# Substitutions in a minibinder against a Flavobacteriaceae ankyrin repeat protein

Our target is an ankyrin repeat domain-containing protein from Flavobacteriaceae.

Target sequence: MTNVNPFCVSIAKGDIETVKKLIELGTNINEKSNGMTPAMYAAKFNRCDILKLLIANGAKLKVKSTKGMTAMKYAKLHKAVDAEKVLAEALAKKKK

Starting binder: DEESEISEKEKEELIEILIKLYYRYAKEGKSASEFLDEFIRIARRRGASKKVILEIYNEVVKRGMSKEEEEEFLKLINRDD

A model of the two together, with the target as the first chain:
């Protein structure tokens, strides 16, 4: 069986209610699945509400996938405009 | 110590019960969120910690996910390559 992470599956599907519950249970919000973090999946699939939730819970936005890409790069590559905006705001906030 | 965690035998019993619940909810067309709510309720009543509940959830979904569902997810995440 391939190493499928159910948390990332829920993110890709946009199932925010399941994502919320898994976070409350203490899931590792930065654990990669198939080389990508949860935030990268949210960015790739333009799941802006889930992306905001991950950010609020400490998602690391500057890490790179096994392909050397950040969550912002995935958002831009997939023309995920809402996710791009969310990421831009979050990254600007970390500057101070 | 022991008040915070169920045994490995109890974990496996929960996994078996919850796999049956997983298939039942899938058959009835209920959402993943509805499944997880009932899952948490059952596991907590049996004394499982949040960490163990998450472990069991991951195992139940992995065992219960059809090969077709798994393949579709993998194709989806690999499309941009």
């Amino acid at each position: 069986m391939t190493n499928v992470n159910p948390f990332c599956v829920s993110i890709a599907k946009g199932d925010i209610e399941t994502v919320k519950k898994l976070i409350e249970l203490g899931t590792n919000i930065n654990e990669k699945s198939n080389g990508m973090t949860p935030a990268m999946y949210a960015a790739k699939f333009n799941r802006c509400d889930i992306l905001k939730l991950l950010i609020a819970n400490g998602a690391k936005l500057k890490v790179k996938s096994t392909k050397g890409m950040t969550a912002m790069k995935y958002a831009k590559l997939h023309k995920a405009v809402d996710a791009e905006k969310v990421l831009a705001e979050a990254l600007a906030k970390k500057k101070k | 110590d022991e008040e915070s965690e169920i045994s490995e035998k109890e974990k496996e019993e929960l996994i078996e019960i919850l796999i049956k619940l997983y298939y039942r909810y899938a058959k009835e067309g209920k959402s993943a969120s509805e499944f997880l709510d009932e899952f948490i309720r059952i596991a907590r009543r049996r004394g499982a910690s949040k960490k163990v509940i998450l472990e069991i959830y991951n195992e139940v979904v992995k065992r219960g996910m059809s090969k077709e569902e798994e393949e579709e997810f993998l194709k989806l995440i690999n499309r941009d390559d």

Every structure and outcome here comes from structure prediction, and none has been measured at the bench.

## 1. E70K+F73A+L76I+D81E

We begin in the binder's helix 4, where Glu70 hydrogen-bonds to the backbone of target Thr2, Phe73 rests on Val4, Cys8 and Val9, and Leu76 meets Phe45. In the tail, Asp81 forms a salt bridge with target Lys67.

Predicted affinity hardly moves, so we keep the starting design as the parent sequence. Both polar links disappear, Ala73 retains only Val9, and Ile76 turns to Lys13. Binder Ile77 now reaches Val9, which may offset the losses.

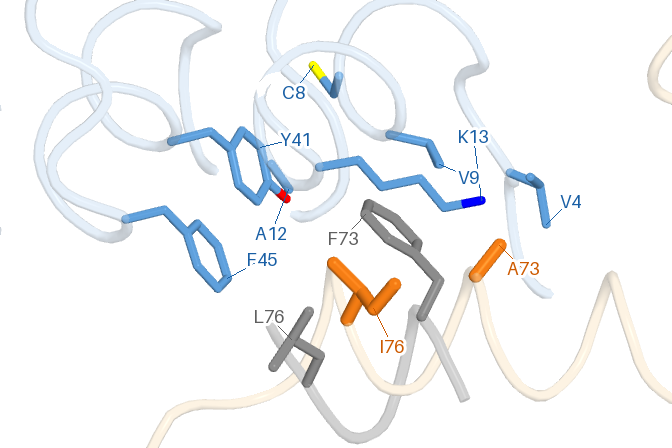
F73A and L76I near target Val4, Val9, Lys13 and Phe45, with old side chains gray, new ones orange and target residues blue. The close-ups each come from a single predicted structure, whose polar contacts are dashed; the text follows the consensus of the predictions, so the two can differ.

## 2. L36E+K50I+V61A+M65L

Leu36, in binder helix 2, lies against target Lys21 and Leu22. In helix 3, Lys50 hydrogen-bonds to the Glu24 backbone and touches Leu25, while Val61 meets Pro6. Met65, in the following loop, contacts Val4.

Predicted binding is far weaker, and we drop the variant. The binder can no longer be placed reliably. A carboxylate against Leu22 is a plausible culprit, though any of the four substitutions could contribute.

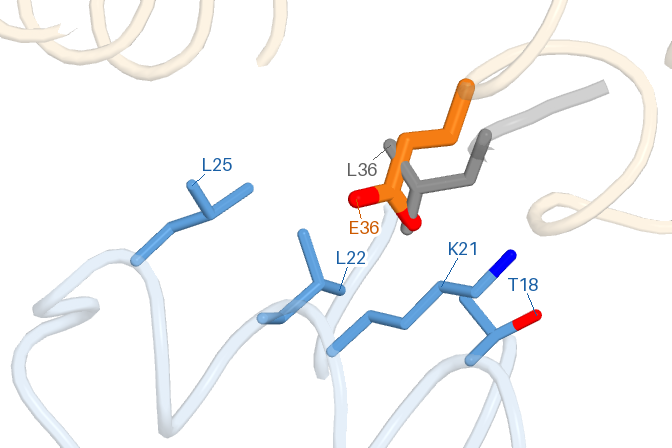
L36E beside target Thr18, Lys21, Leu22 and Leu25.

## 3. K51R+L74H

Lys51, in binder helix 3, has no lasting contact with the target. Leu74, in helix 4, leans on target Val4.

The pair is predicted to be tolerated, with no gain to carry forward. Arg51 stays clear of the target, His74 shifts to Thr2, and binder Leu76 picks up Ala12. Position 74 apparently accepts a more polar side chain.

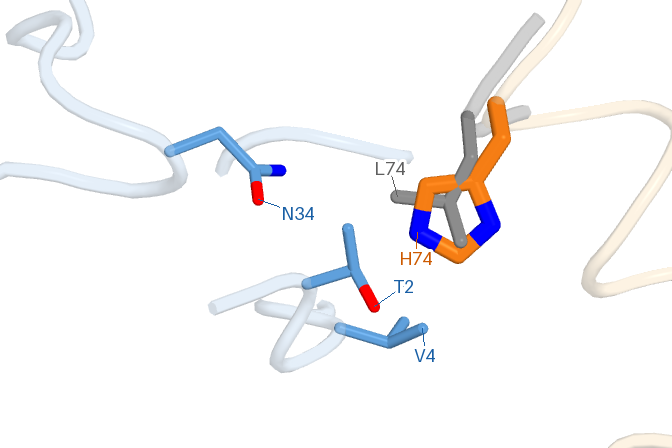
L74H near target Thr2, Val4 and Asn34.

## 4. F73V+L74H

Now take two neighbors in binder helix 4: Phe73, spanning target Val4, Cys8 and Val9, and Leu74, also on Val4.

Predicted affinity rises, and this becomes the parent sequence. Val73 keeps Val9, and His74 grazes Thr2. Binder Ile77 trades Asn34 for Val4, Leu76 gains Ala12, and Arg79 gains Phe45. Since L74H brought no gain alongside K51R, the smaller residue at 73 may help the helix settle, although we never see it alone.

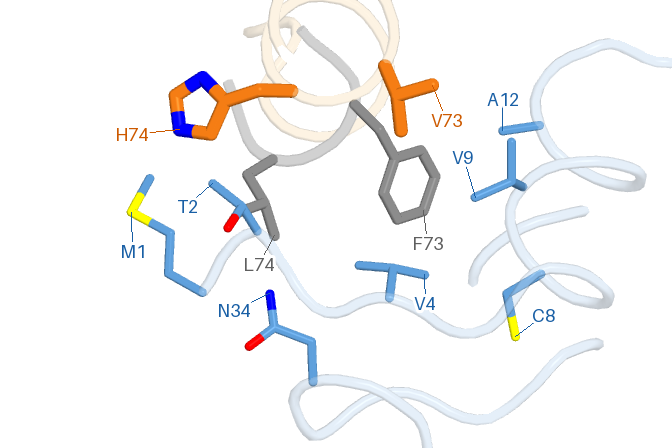
F73V and L74H among target residues including Thr2, Val4, Cys8 and Val9.

## 5. L54S+R79S

Leu54, in binder helix 3, covers target Leu25 and Thr27. Arg79, in the tail, lies against Phe45.

These substitutions are predicted to be damaging, and we leave them behind. Ser54 only brushes its partners, Ser79 has none, and binder Asp37 loses its packing against Lys21. Serine is probably too short and polar to cover these nonpolar surfaces, but we cannot divide the cost between the sites.

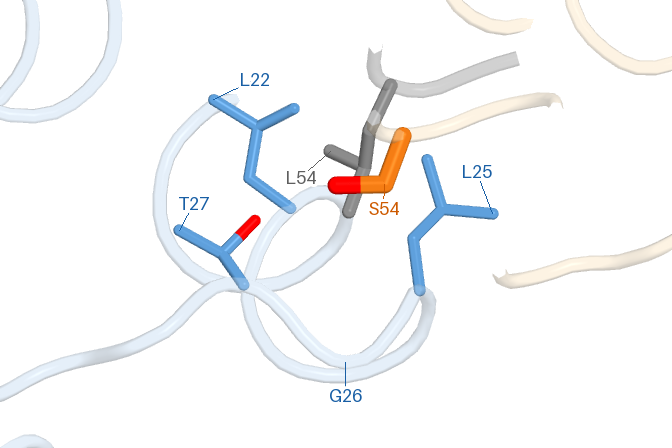
L54S facing target Leu22, Leu25, Gly26 and Thr27.

## 6. L76F+N78F

At the end of binder helix 4, Leu76 contacts target Ala12, Lys13 and Phe45, while Asn78 just skims Lys44.

Predicted binding is stronger, so both phenylalanines enter the parent sequence. Phe76 keeps the same partners, and Phe78 reaches Val4 and Asn34. The rings likely bury more surface, with Phe76 offering target Phe45 an aromatic neighbor. Either or both could supply the gain.

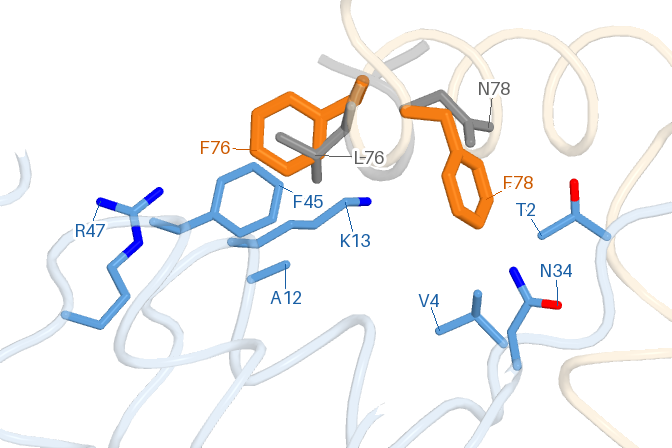
L76F and N78F with target residues including Val4, Ala12, Lys13, Asn34 and Phe45.

## 7. I53Y+F78Q

Ile53, in binder helix 3, sits on target Leu25, and the new Phe78 sits on Val4 and Asn34.

Predicted affinity falls, and the parent sequence stands. Tyr53 still meets Leu25, but binder Lys50 no longer does. Gln78 gives up Val4 and only grazes Asn34 and Lys44. Binder Arg79 gains a backbone hydrogen bond to Lys44, evidently too little to compensate. Crowding at 53 and lost nonpolar contact at 78 are both plausible causes.

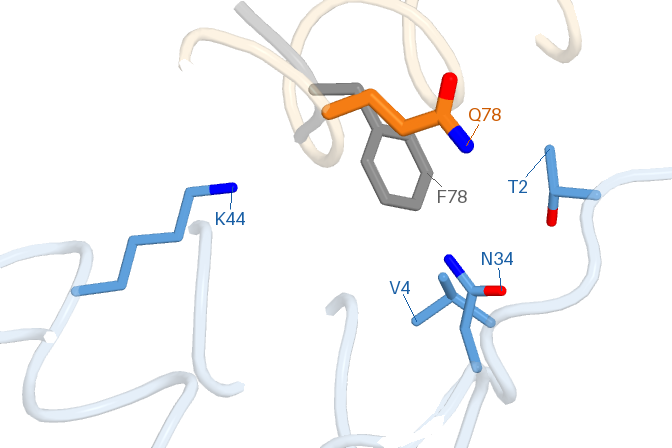
F78Q near target Thr2, Val4, Asn34 and Lys44.

## 8. D37E+Y57E

Asp37, in binder helix 2, makes a salt bridge with target Lys21. Tyr57, in helix 3, lies across Pro6 and Leu22.

This variant is predicted to be severely damaging and is discarded. No dependable binding arrangement emerges. D37E preserves the charge, whereas Y57E puts a carboxylate where a ring covered hydrophobic residues. That makes Y57E the likelier cause, though it is not tested alone.

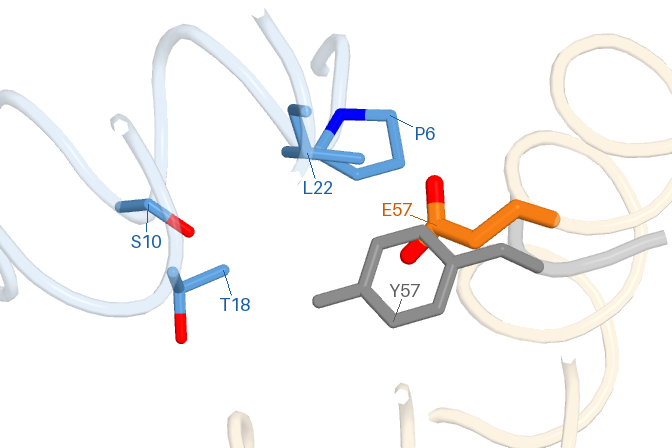
Y57E beside target Pro6, Ser10, Thr18 and Leu22.

## 9. K62Q+H74R

In the current parent sequence, Lys62 of helix 3 has no stable target partner, and His74 of helix 4 lightly touches target Thr2.

Predicted binding is much the same, so neither substitution is kept. Gln62 remains free, Arg74 rests on Thr2, and binder Asp80 contacts target His78. Again, position 74 seems undemanding.

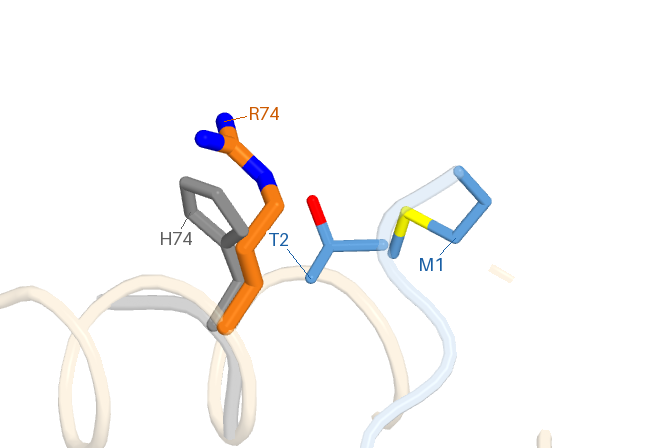
H74R next to target Met1 and Thr2.

## 10. Y23R+I53T+E70K+E71R

Of these four binder residues, only Ile53 in helix 3 currently holds a contact, with target Leu25. Tyr23 is in helix 1, and Glu70 and Glu71 are in helix 4.

The combination is predicted to be advantageous and becomes our parent sequence. Thr53 keeps Leu25, which binder Leu54 also packs against. Arg71 lies along target Met1, Lys70 brushes it, and Arg23 touches nothing on the target. Covering Met1 may help, as may the shift in charge, but no single substitution can take the credit.

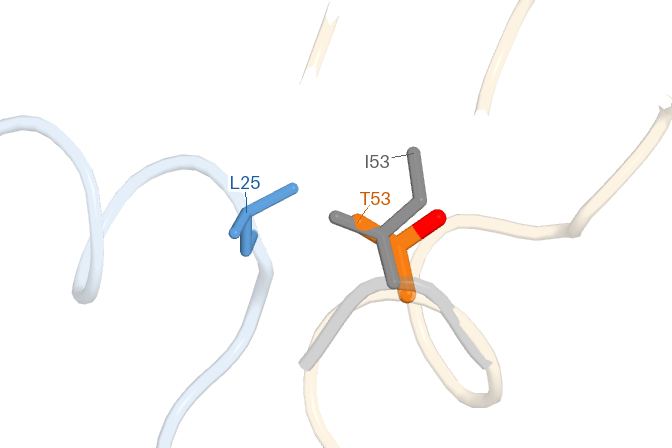
I53T against target Leu25.

## 11. S7N+K27R

Ser7 lies in the binder's opening loop and Lys27 in helix 1. Neither engages the target.

Predicted affinity holds steady, and so does the parent sequence. Asn7 and Arg27 make no lasting contacts either, as we might expect of conservative changes away from the interface.

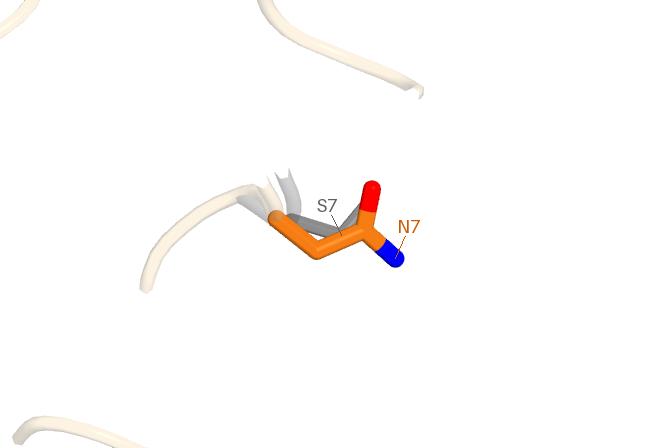
S7N, with no target residue close enough to draw.

## 12. F39V+V73T

Phe39, in binder helix 2, has no regular contact with the target. Val73, in helix 4, touches target Val9.

Predicted affinity goes up, and we carry both substitutions forward. Val39 stays off the interface, while Thr73, similar in shape to valine, keeps Val9. The contacts do not explain the gain; a change in the binder's own packing is one possibility.

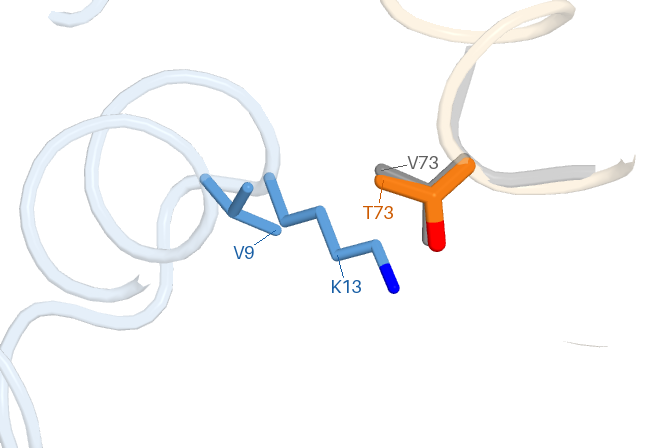
V73T near target Val9 and Lys13.

## 13. K50E+K70R

Lys50, in binder helix 3, rests on target Leu25. Lys70, in helix 4, skims Met1 and Asn3.

Both are predicted to be tolerated, and we stay with the parent sequence. Glu50 still meets Leu25, Arg70 drifts away, and binder Ile77 loses Val4 and Val9. Tolerating a charge reversal suggests that position 50 contributes mainly through its carbon chain.

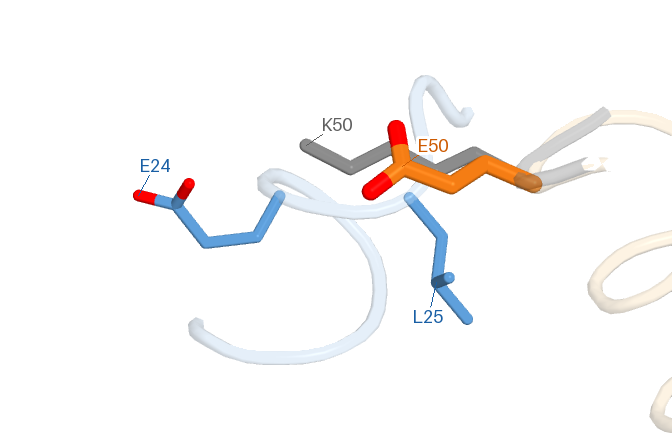
K50E beside target Glu24 and Leu25.

## 14. V39L+D80N

Val39 in binder helix 2 is off the interface, while Asp80 in the tail contacts target His78.

Predicted binding is essentially unchanged, so we pass over this pair. Leu39 finds no target partner, Asn80 only brushes His78, and binder Asp37 regains packing against Lys21. The charge at 80 appears dispensable.

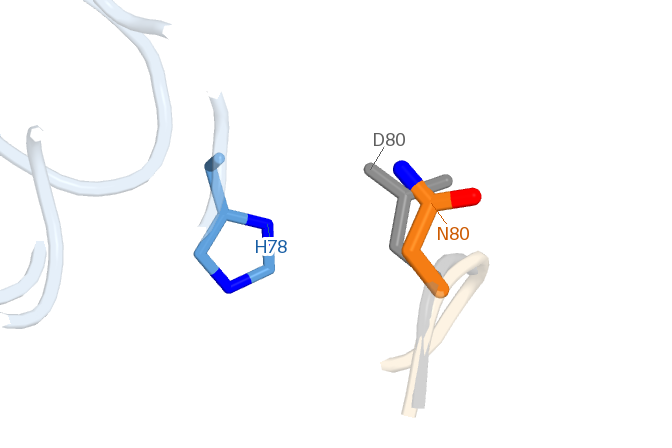
D80N next to target His78.

## 15. E28Q+L36V

Glu28, in binder helix 1, makes no persistent contact. Leu36, in helix 2, meets target Lys21 and Leu22.

The effect is predicted to be neutral, and the parent sequence stays. Gln28 remains free, and Val36 keeps Lys21 but loses Leu22, while binder Asp37 packs against Lys21. So a smaller nonpolar residue seems acceptable here, whereas the variant containing Glu36 fared far worse.

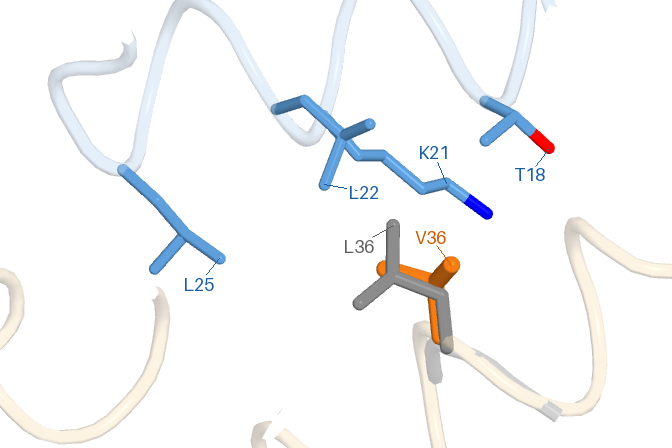
L36V with target Thr18, Lys21, Leu22 and Leu25.

## 16. R79G+D81N

In the binder's tail, Arg79 lies on target Phe45, and Asp81 now forms its salt bridge with Lys44.

Predicted affinity stays level, and neither substitution is adopted. Both contacts vanish, as does that of binder Asp80 with target His78, but Ile77 gains Ala12 and Tyr41. The tail's contacts look replaceable, which points toward L54S as the costlier half of variant 5.

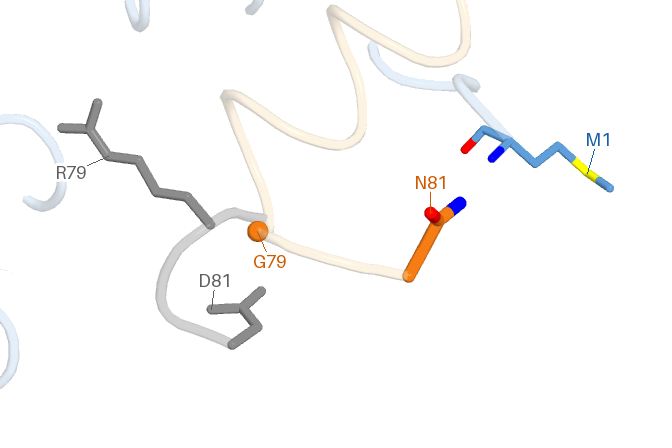
D81N and R79G near target Met1, with the old binder overlaid on the new pose.

## 17. F76M+F78V

We return to binder helix 4, with Phe76 on target Ala12, Lys13 and Phe45, and Phe78 on Val4.

Predicted binding is weaker, so the phenylalanines stay. Met76 keeps its partners, but Val78 moves to Asn34. Binder Thr73 loses Val9, and Ile77 loses Val4 and its backbone hydrogen bond to Lys44, although Asn58, Lys62 and Met65 gain contacts around target Pro6 and Val4. One or both rings probably help seat this helix.

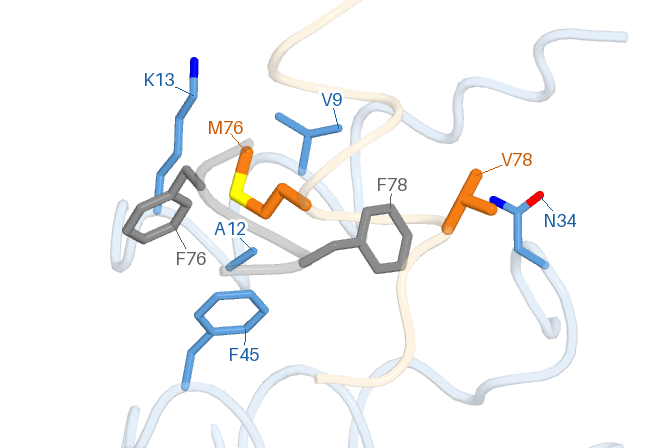
F76M and F78V near target Val9, Ala12, Lys13, Asn34 and Phe45, with the old binder overlaid on the new pose.

## 18. S33T+R71F

Ser33, in binder helix 2, hydrogen-bonds to target Lys21 and, through a backbone link, to Thr18. Arg71, in helix 4, lies along Met1.

The pair is predicted to be tolerated, leaving the parent sequence in place. Thr33 hydrogen-bonds to Asp15 and Thr18 and rests against Lys21. Phe71 only grazes Met1, and the tail lets go of target Phe45 and His78. Gains and losses may cancel.

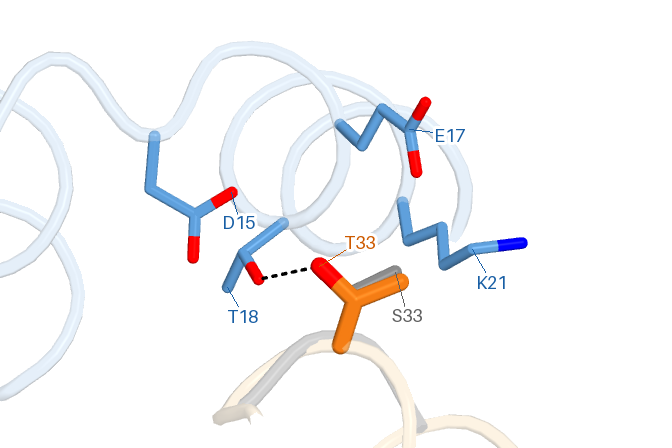
S33T among target Asp15, Glu17, Thr18 and Lys21.

## 19. A32E+K75R

Ala32, in binder helix 2, just reaches target Asp15 and Thr18. Lys75, in helix 4, has no consistent partner.

Predicted affinity is about the same, and we keep neither substitution. Glu32 makes the same faint contacts and Arg75 makes none, so both positions seem peripheral.

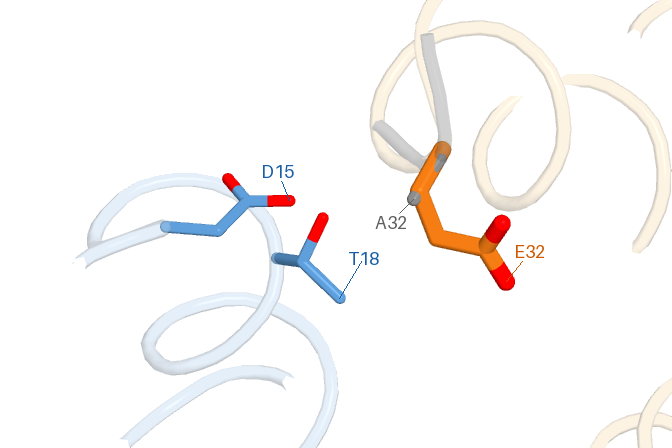
A32E near target Asp15 and Thr18.

## What the predictions favor

The best design is variant 12, with far stronger predicted binding than the start and a confidently modelled interface. It carries Y23R+F39V+I53T+E70K+E71R+F73T+L74H+L76F+N78F.

Final binder: DEESEISEKEKEELIEILIKLYRRYAKEGKSASEFLDEVIRIARRRGASKKVTLEIYNEVVKRGMSKEEKRETHKFIFRDD

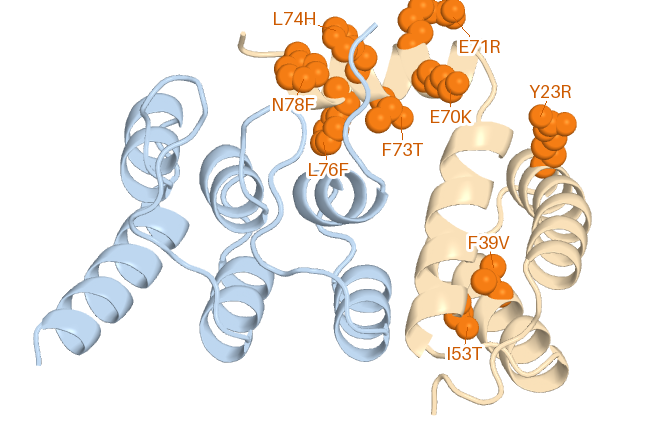
The final complex, with the target pale blue, the binder pale orange and side chains that differ from the start as orange spheres.

So what does this target want? First, the predictions favor nonpolar cover for its Pro6, Leu22 and Leu25, supplied by binder Leu36, Ile40, Leu54, Tyr57 and Val61, with a compact threonine at 53. Beside that patch, a small hydroxyl residue at 33 hydrogen-bonds to target Thr18, and Asp37 pairs with Lys21.

Second, they favor a helix 4 with valine or threonine at 73 against target Val9, and aromatic rings at 76, against Ala12, Lys13 and Phe45, and at 78, against Val4. Between the rings, Ile77 covers Val4 and Val9 and makes a backbone hydrogen bond to Lys44. Positions 50 and 74 and the tail leave more freedom.

With the caution that every substitution came in company, the predictions argue against glutamate at 36 or 57, serine at 54, a bulky ring at 53, and giving up the phenylalanines at 76 and 78.